# Sequence changes in a nanobody against a Xylophilus rhododendri DUF2845 domain-containing protein

Target, the DUF2845 domain-containing protein: MSCAPAFAAEQSLSCNGFLVGKGEPAESLIRKCGEPIDFQAVCVSLLQINANERPIRSEAERMLLASHCVRMDEWLYDRGPGTFYGIVRIRDGVVESVRDGARGR

Starting nanobody, numbered sequentially along its chain: QVKLQESGGGLVQPGGSLRLSCASSVPISIFLRMGWYRQAPGKQRELVAGIFNVGVTEYADSVKGRFTISRDDAKNTVFLQMNSLTTEDTAVYYCNAGGSRLGRRPDYWGQGTQVTVSS

Predicted complex (target, then binder):
């Protein structure tokens, strides 16, 4: 049974002794982790979002999902020497996911 | 070239209201945060209200409940609604648009608009 393989959406960002993960309000992210060192707006395909949740049922559904995206912001956090950068995706003011970025210093 | 233009300042009686506007020459979505600072004579510039690109707002304790910051991305404008004004709110109000902590995206400032609360 492999209905929930480990994927980036389940990661957390560790900041100042706190953990921040999916579902955290952005206000709390800022309070716990401060401001990001960089950021960008992204438009995340519904196909990509749905593929992380469940199998696509038909070619028609796949084409429909591929034609739409959800606007999100990605915030980059420096986690210190010898670590990967943290990339926090924020959707409608709430943390959507956390993933590793490039290897830091 | 980024330009921020404040408007809406003026003279108002105590208890009155003013609405400040800050128009940006570029889309405001490119800034991490925008906000309003104020400086009264003889005092340091202080944060009044801020709004992050993800919608989170912040307020100085002295203005909570009286002032509301908002943004209209389609108009490239940030607003400050100021209600229940007192003489303590008299200051020059500056619009600020801020970037990343690394200094790779600089801060921008407007030239300021005077708000005077006096009977």

All structures and outcomes reported here were computed with a structural model and have not been checked by experiment.

## F52H/V54H

The first candidate, F52H/V54H in CDR2, was expected to reduce affinity greatly relative to the starting design. Binder Phe52 had rested against target Ile30 and Glu35, and binder Val54 against target Asp73, Trp75 and Ile90. With histidines there, the model could not place the nanobody reliably. Polar rings probably suited these largely nonpolar surfaces poorly, although the two changes could not be separated.

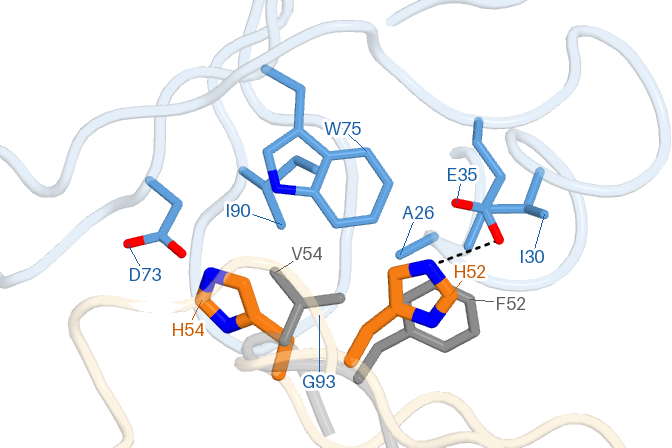
F52H/V54H near target Ile30, Glu35, Asp73, Trp75 and Ile90, with old side chains in gray, new ones in orange and target residues in blue. These views use one predicted model apiece and draw its polar contacts as dashes; the description keeps to bonds found in a majority of the models.

## N53S/R105N

N53S/R105N left predicted affinity about the same. In CDR2, Asn53 had only grazed target Phe39, Asp73 and Trp75, whereas Ser53 formed a hydrogen bond to Asp73. CDR3 position 105 made no lasting contact with either side chain. The new bond brought no evident gain, and the starting sequence remained the working design.

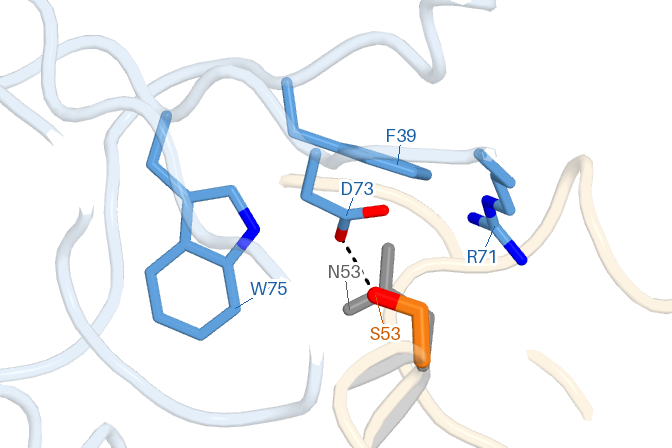
N53S beside target Phe39, Arg71, Asp73 and Trp75.

## L32I/R105N

Reduced affinity was expected for L32I/R105N, and it was set aside. Leu32 in CDR1 had nestled against target Glu35, Pro36, Phe39 and Trp75, but the candidate yielded no dependable binding geometry. Because R105N had just been tolerated alongside N53S, the altered branching of Ile32 was the likelier cause.

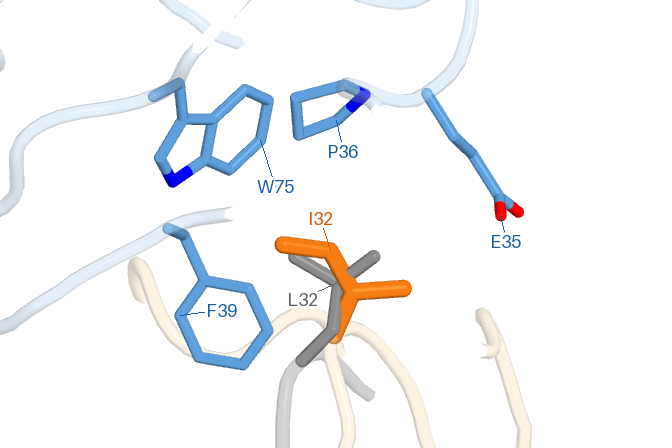
L32I with target Glu35, Pro36, Phe39 and Trp75.

## V56F/L102A

V56F/L102A was also expected to reduce affinity and was dropped. Val56 in CDR2 had fitted against Ala26, Glu27 and Ile30 of a target helix, and Phe56 kept only the latter two, perhaps because its ring was too large for the site. In CDR3, Ala102 remained peripheral, as Leu102 had been. Binder Arg101 gained a salt bridge and a backbone hydrogen bond to target Glu35, which evidently did not compensate.

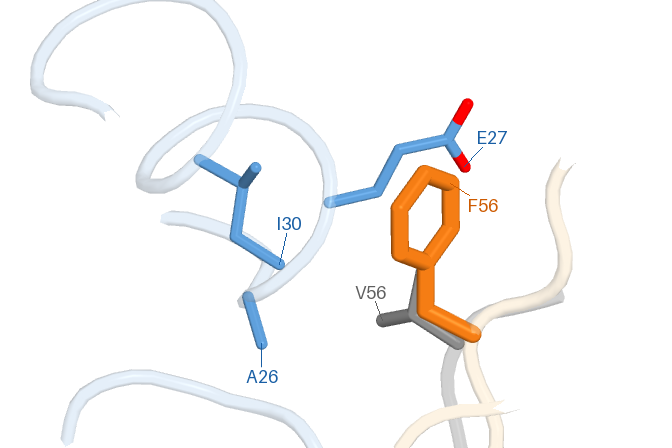
V56F against target Ala26, Glu27 and Ile30.

## R101F

No appreciable change in affinity was expected from R101F in CDR3. Arg101 had brushed target Ile37, and Phe101 lay just as loosely against Ile37 and Asp38. Binder Phe52 gained contact with target Trp75, and binder Ser100 with target Phe39, but the ring itself found little to bury against. The change was not retained.

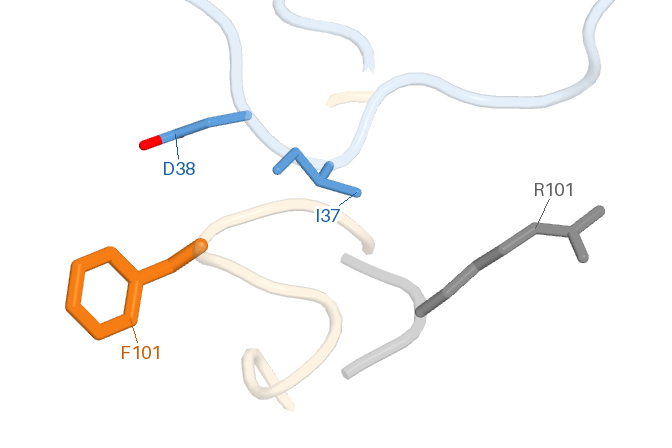
R101F near target Ile37 and Asp38, with the old binder superimposed on the new pose.

## S29R/V56E

For S29R/V56E, the model predicted a large reduction in affinity and could not settle on a binding position. Ser29 in CDR1 had made no steady contact. Glu56, however, brought a negative charge to a site that included target Glu27 and the nonpolar Ala26 and Ile30, making repulsion and charge burial plausible explanations. The working design stood.

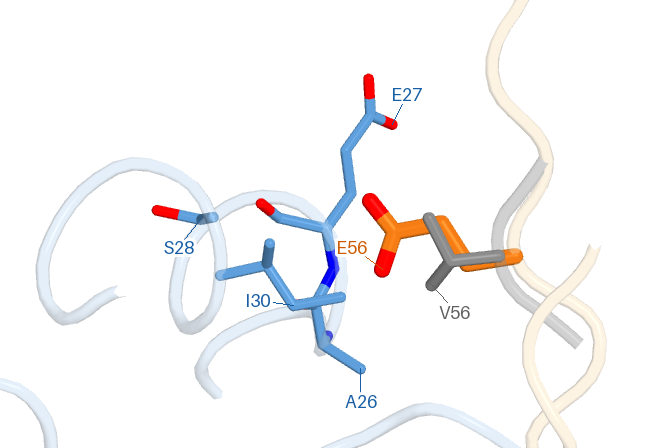
V56E near target Ala26, Glu27 and Ile30, with the variant superimposed on the earlier design's pose.

## P106Y

P106Y in CDR3 was expected to enhance affinity greatly, and this candidate became the working design. Pro106 had no stable contact, and Tyr106 only skimmed target Phe39, so the benefit appeared to be indirect. The backbone of binder Leu102 gained a hydrogen bond to target Asp38, that of Gly103 paired with the backbone of target Ile37, and binder Phe52 reached target Trp75. Removing the conformational restraint of proline may have let CDR3 settle along this target strand.

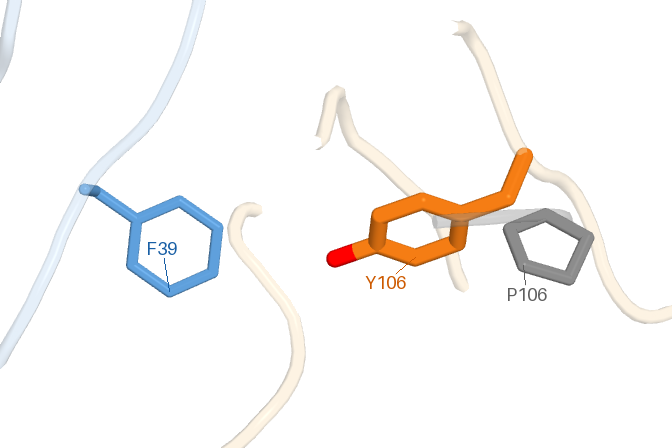
P106Y near target Phe39.

## R33K/F52L

Against the new working design, R33K/F52L was expected to reduce affinity. Lys33 in CDR1 preserved the salt bridge to target Glu35 but lost arginine's packing against it. Leu52 kept only target Ile30, giving up Glu35 and Trp75. Nearby, binder Val56 lost target Ala26 and Ile30, while binder Asn53 moved its hydrogen bond from target Trp75 to Asp73. The smaller side chains seemed to support CDR2 less well, and neither was kept.

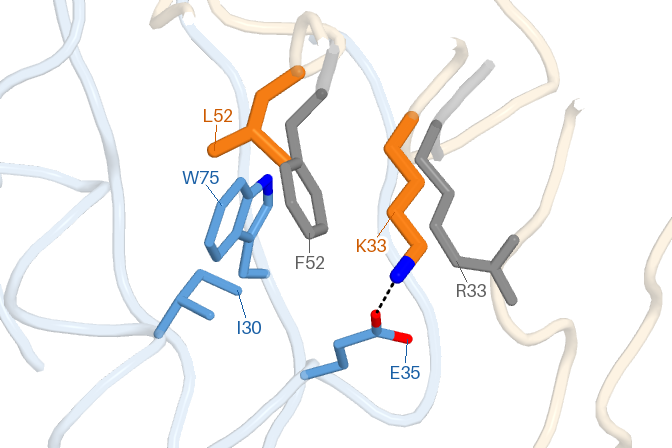
R33K/F52L with target Ile30, Glu35 and Trp75.

## R101S

R101S lowered the predicted affinity and was rejected. In the working design, Arg101 now formed a salt bridge with target Asp38 and a hydrogen bond to the Phe39 backbone. Ser101 kept the latter and bonded to Asp38 through its own backbone, but could not supply the charge. Binder Ser100, Leu102 and Gly103 also lost their packing or backbone bonds with target Ile37. Although replaceable by phenylalanine before P106Y, the arginine now appeared to help align the loop.

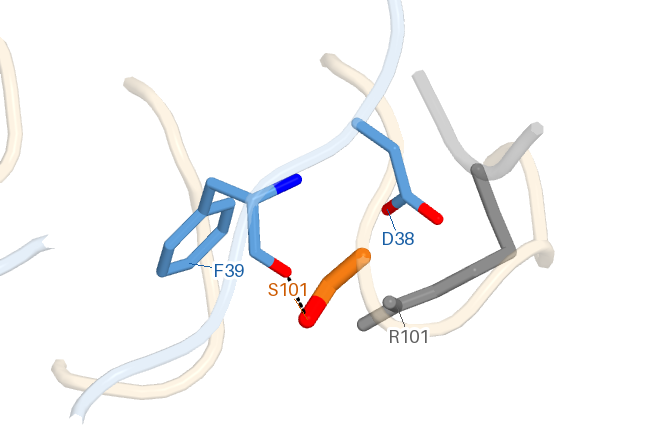
R101S beside target Asp38 and Phe39, with the old binder superimposed on the new pose.

## L32V/R101S

The combination L32V/R101S was likewise expected to reduce affinity and was not adopted. The shorter Val32 still met target Phe39 and Trp75 but no longer reached Glu35 or Pro36. Both Arg101's salt bridge to target Asp38 and binder Arg33's to target Glu35 disappeared, while CDR3 formed different backbone bonds. Since R101S was unfavorable alone, the cost of Val32 remained uncertain.

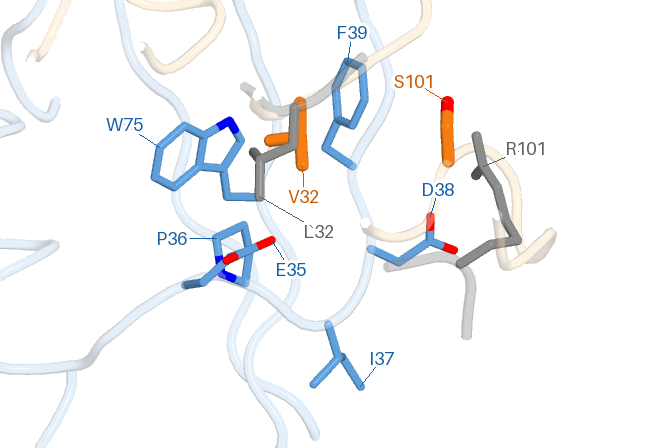
L32V/R101S with target Glu35, Pro36, Asp38, Phe39 and Trp75.

## R33N/G103N

A steep reduction in affinity was expected from R33N/G103N, which was discarded. The short, neutral Asn33 made only slight contact with target Glu35 in place of a salt bridge. Asn103 lost glycine's backbone pairing with target Ile37, and binder Leu102 lost its bond to target Asp38. The loop may have needed glycine's flexibility, although either change could have driven the decline.

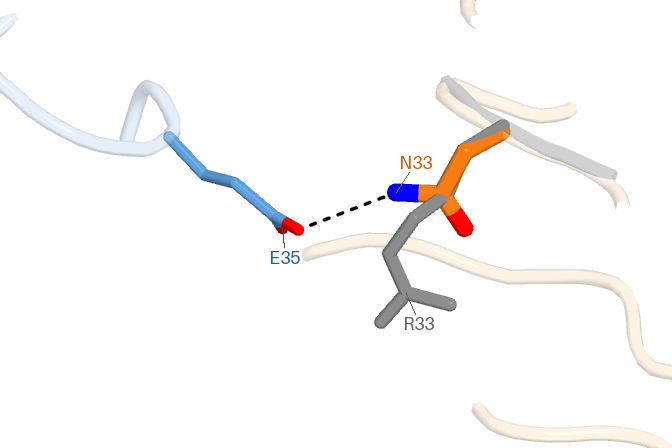
R33N near target Glu35.

## I28L/I30R

I28L/I30R in CDR1 was expected to enhance affinity, and both changes entered the working design. Binder position 28 had no steady target contact before or after, and binder position 30 only grazed target Phe39 as either isoleucine or arginine. The contacts did not explain the gain.

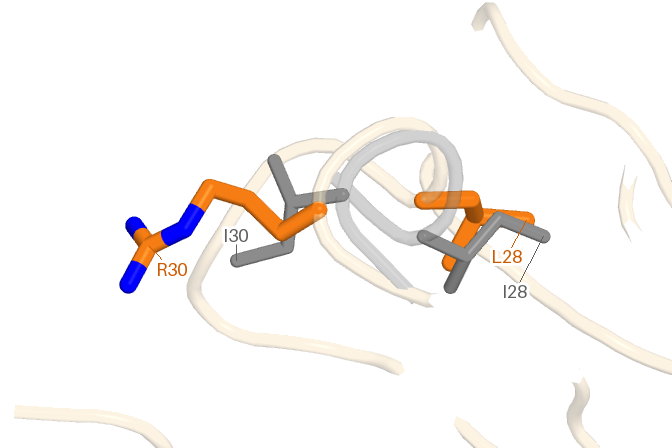
I28L/I30R, with no target residue close enough to be drawn.

## N53V/G98Y

Enhanced affinity was also expected for N53V/G98Y, which became the working design. Val53 gave up asparagine's hydrogen bond to target Trp75 and touched the target only lightly. In CDR3, where Gly98 had made no contact, Tyr98 lay against target Glu35 and hydrogen-bonded to it, and binder Ser100 gained a bond to the target Ile37 backbone. Binder Arg33 lost its Glu35 salt bridge, and Phe52 its contact with target Trp75. Tyrosine plausibly took over as the partner of Glu35, though its contribution was not isolated.

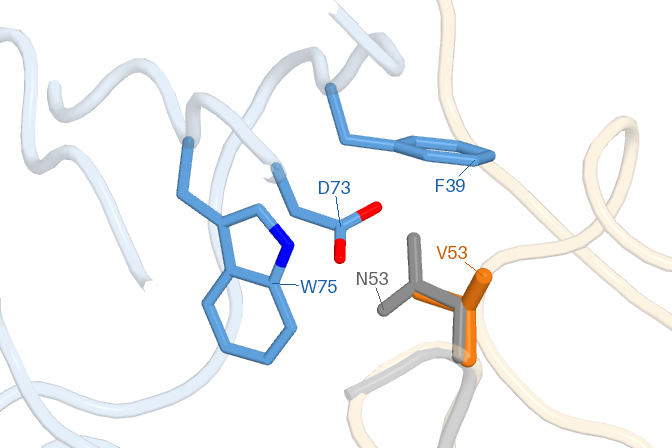
N53V near target Phe39, Asp73 and Trp75.

## R30Y/V56K

R30Y/V56K was expected to reduce affinity sharply and was not kept. No reliable complex emerged. Binder Arg30 had been marginal to the interface, whereas Val56 had sat closely against the target helix. Lysine might have been expected to complement target Glu27, but its length and charge probably conflicted with neighboring Ala26 and Ile30.

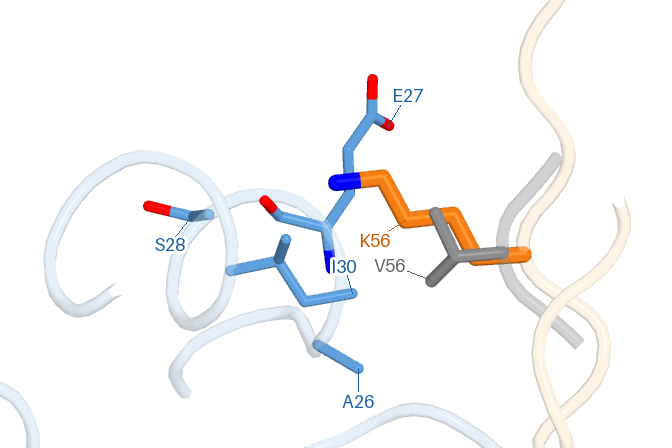
V56K near target Ala26, Glu27 and Ile30, with the variant superimposed on the earlier design's pose.

## R30I/V56I

The model also predicted a large loss of affinity for R30I/V56I, leaving the working design unchanged. Restoring isoleucine at binder position 30 preserved the faint contact with target Phe39. Ile56 retained target Ala26 and Glu27 but lost target Ile30, suggesting that even one extra carbon disturbed the fit. The reversion, which undid part of an earlier favorable pair, may also have contributed.

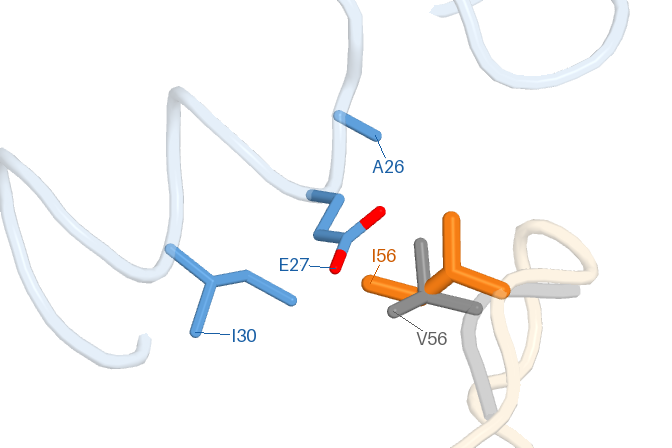
V56I against target Ala26, Glu27 and Ile30.

## S29R/F31Y

Affinity was expected to stay essentially level with S29R/F31Y, which was not carried forward. Both CDR1 positions merely brushed target Phe39 before and after. Tolerance of Arg29 here pointed to V56E as the likelier source of the earlier S29R/V56E loss.

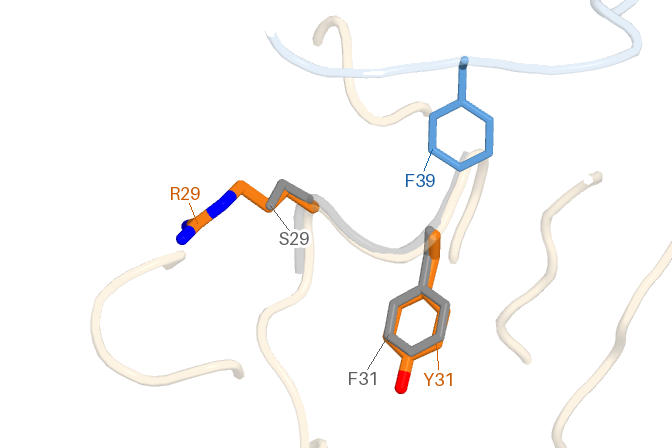
S29R/F31Y near target Phe39.

## F52Y

F52Y made little difference to predicted affinity, so Phe52 stayed. Tyr52 preserved the ring's contacts with target Ile30 and Glu35 and added a hydrogen bond to Glu35. That bond may have only repaid the cost of removing water from the polar groups, as Glu35 already had a partner in binder Tyr98.

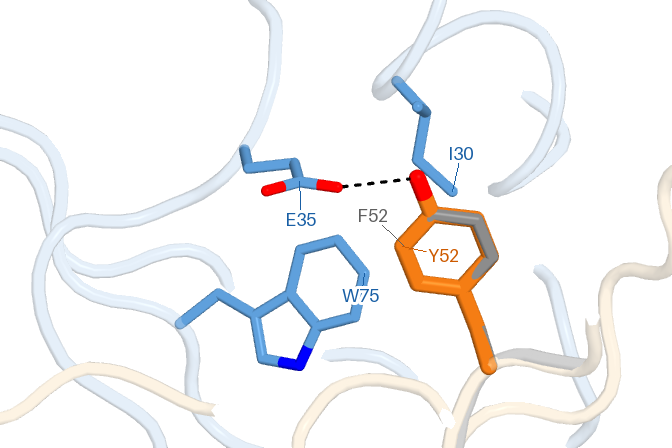
F52Y with target Ile30, Glu35 and Trp75.

## L32I

On its own, L32I was expected to reduce affinity, and Leu32 was retained. Ile32 maintained contact with target Pro36, Phe39 and Trp75 but lost Glu35, as Val32 had. Both replacements branch next to the backbone, suggesting that leucine's more distant branch was needed to span this patch.

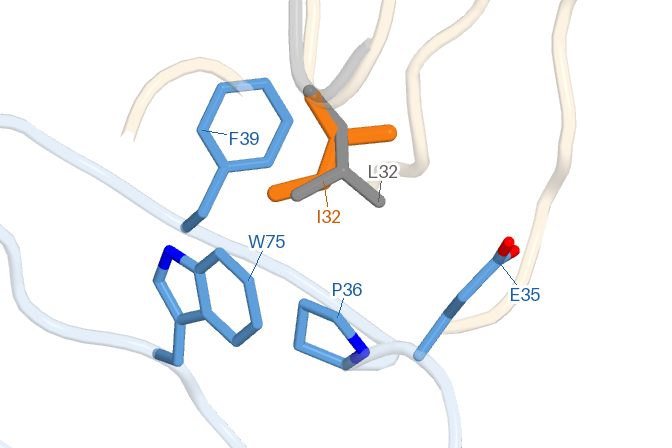
L32I with target Glu35, Pro36, Phe39 and Trp75.

## S100F/L102F

S100F/L102F in CDR3 was expected to reduce affinity and was not adopted. Phe100 lay against target Glu35 and Ile37 but lacked serine's hydrogen bond to the Ile37 backbone. Phe102 kept the backbone bond to target Asp38 but lost leucine's packing there and its backbone pairing with Ile37. Added aromatic bulk apparently could not replace the hydrogen bonds along the strand.

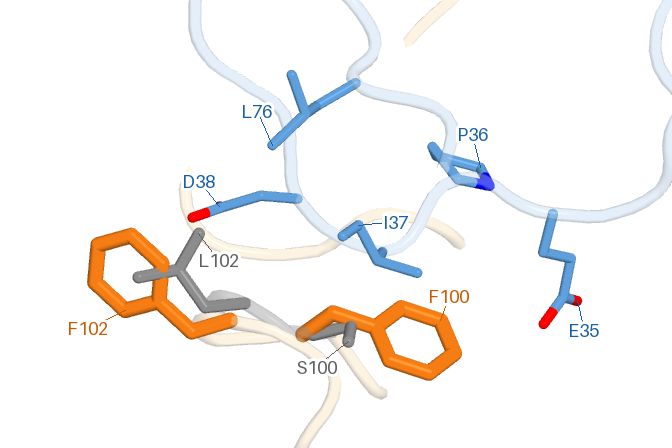
S100F/L102F near target Glu35, Pro36, Ile37, Asp38 and Leu76.

## Final design and target preferences

The best design carried I28L/I30R/N53V/G98Y/P106Y. Its interface was modelled with confidence, and it was expected to have greatly enhanced affinity relative to the start.

Final nanobody: QVKLQESGGGLVQPGGSLRLSCASSVPLSRFLRMGWYRQAPGKQRELVAGIFVVGVTEYADSVKGRFTISRDDAKNTVFLQMNSLTTEDTAVYYCNAYGSRLGRRYDYWGQGTQVTVSS

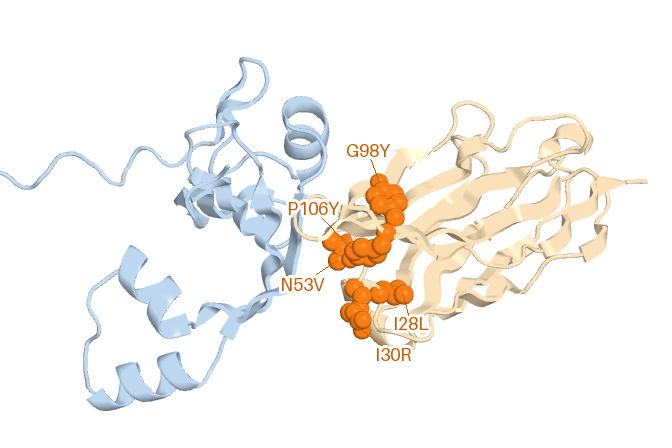
The whole final complex, with the target in pale blue, the binder in pale orange and side chains that differ from the start as orange spheres.

The predictions favored closely fitted nonpolar side chains in CDR1 and CDR2. Binder Leu32 spanned target Glu35, Pro36, Phe39 and Trp75, and a phenylalanine or tyrosine at binder position 52 covered target Ile30 and Glu35. Binder Val54 met target Asp73, Trp75 and Ile90, while Val56 fitted the target helix at Ala26, Glu27 and Ile30. Every candidate that replaced either valine fared worse, although each carried a second change.

In CDR3, the predictions favored hydrogen bonding along target Ile37 and Asp38, supplied by a small polar Ser100 and the backbones of Leu102 and Gly103. They also favored tyrosine over proline at binder position 106, arginine over serine at 101, and a hydrogen-bond donor such as Tyr98 facing target Glu35. Binder Leu28, Arg30 and Val53 came from favorable pairs but had no clear contact role.

The changes to avoid, on these predictions, were isoleucine or valine at binder position 32, histidines at 52 and 54 together, charge or extra bulk at 56, and CDR3 changes that broke the pairing with the target strand. An added side-chain hydrogen bond was not by itself enough to enhance predicted affinity.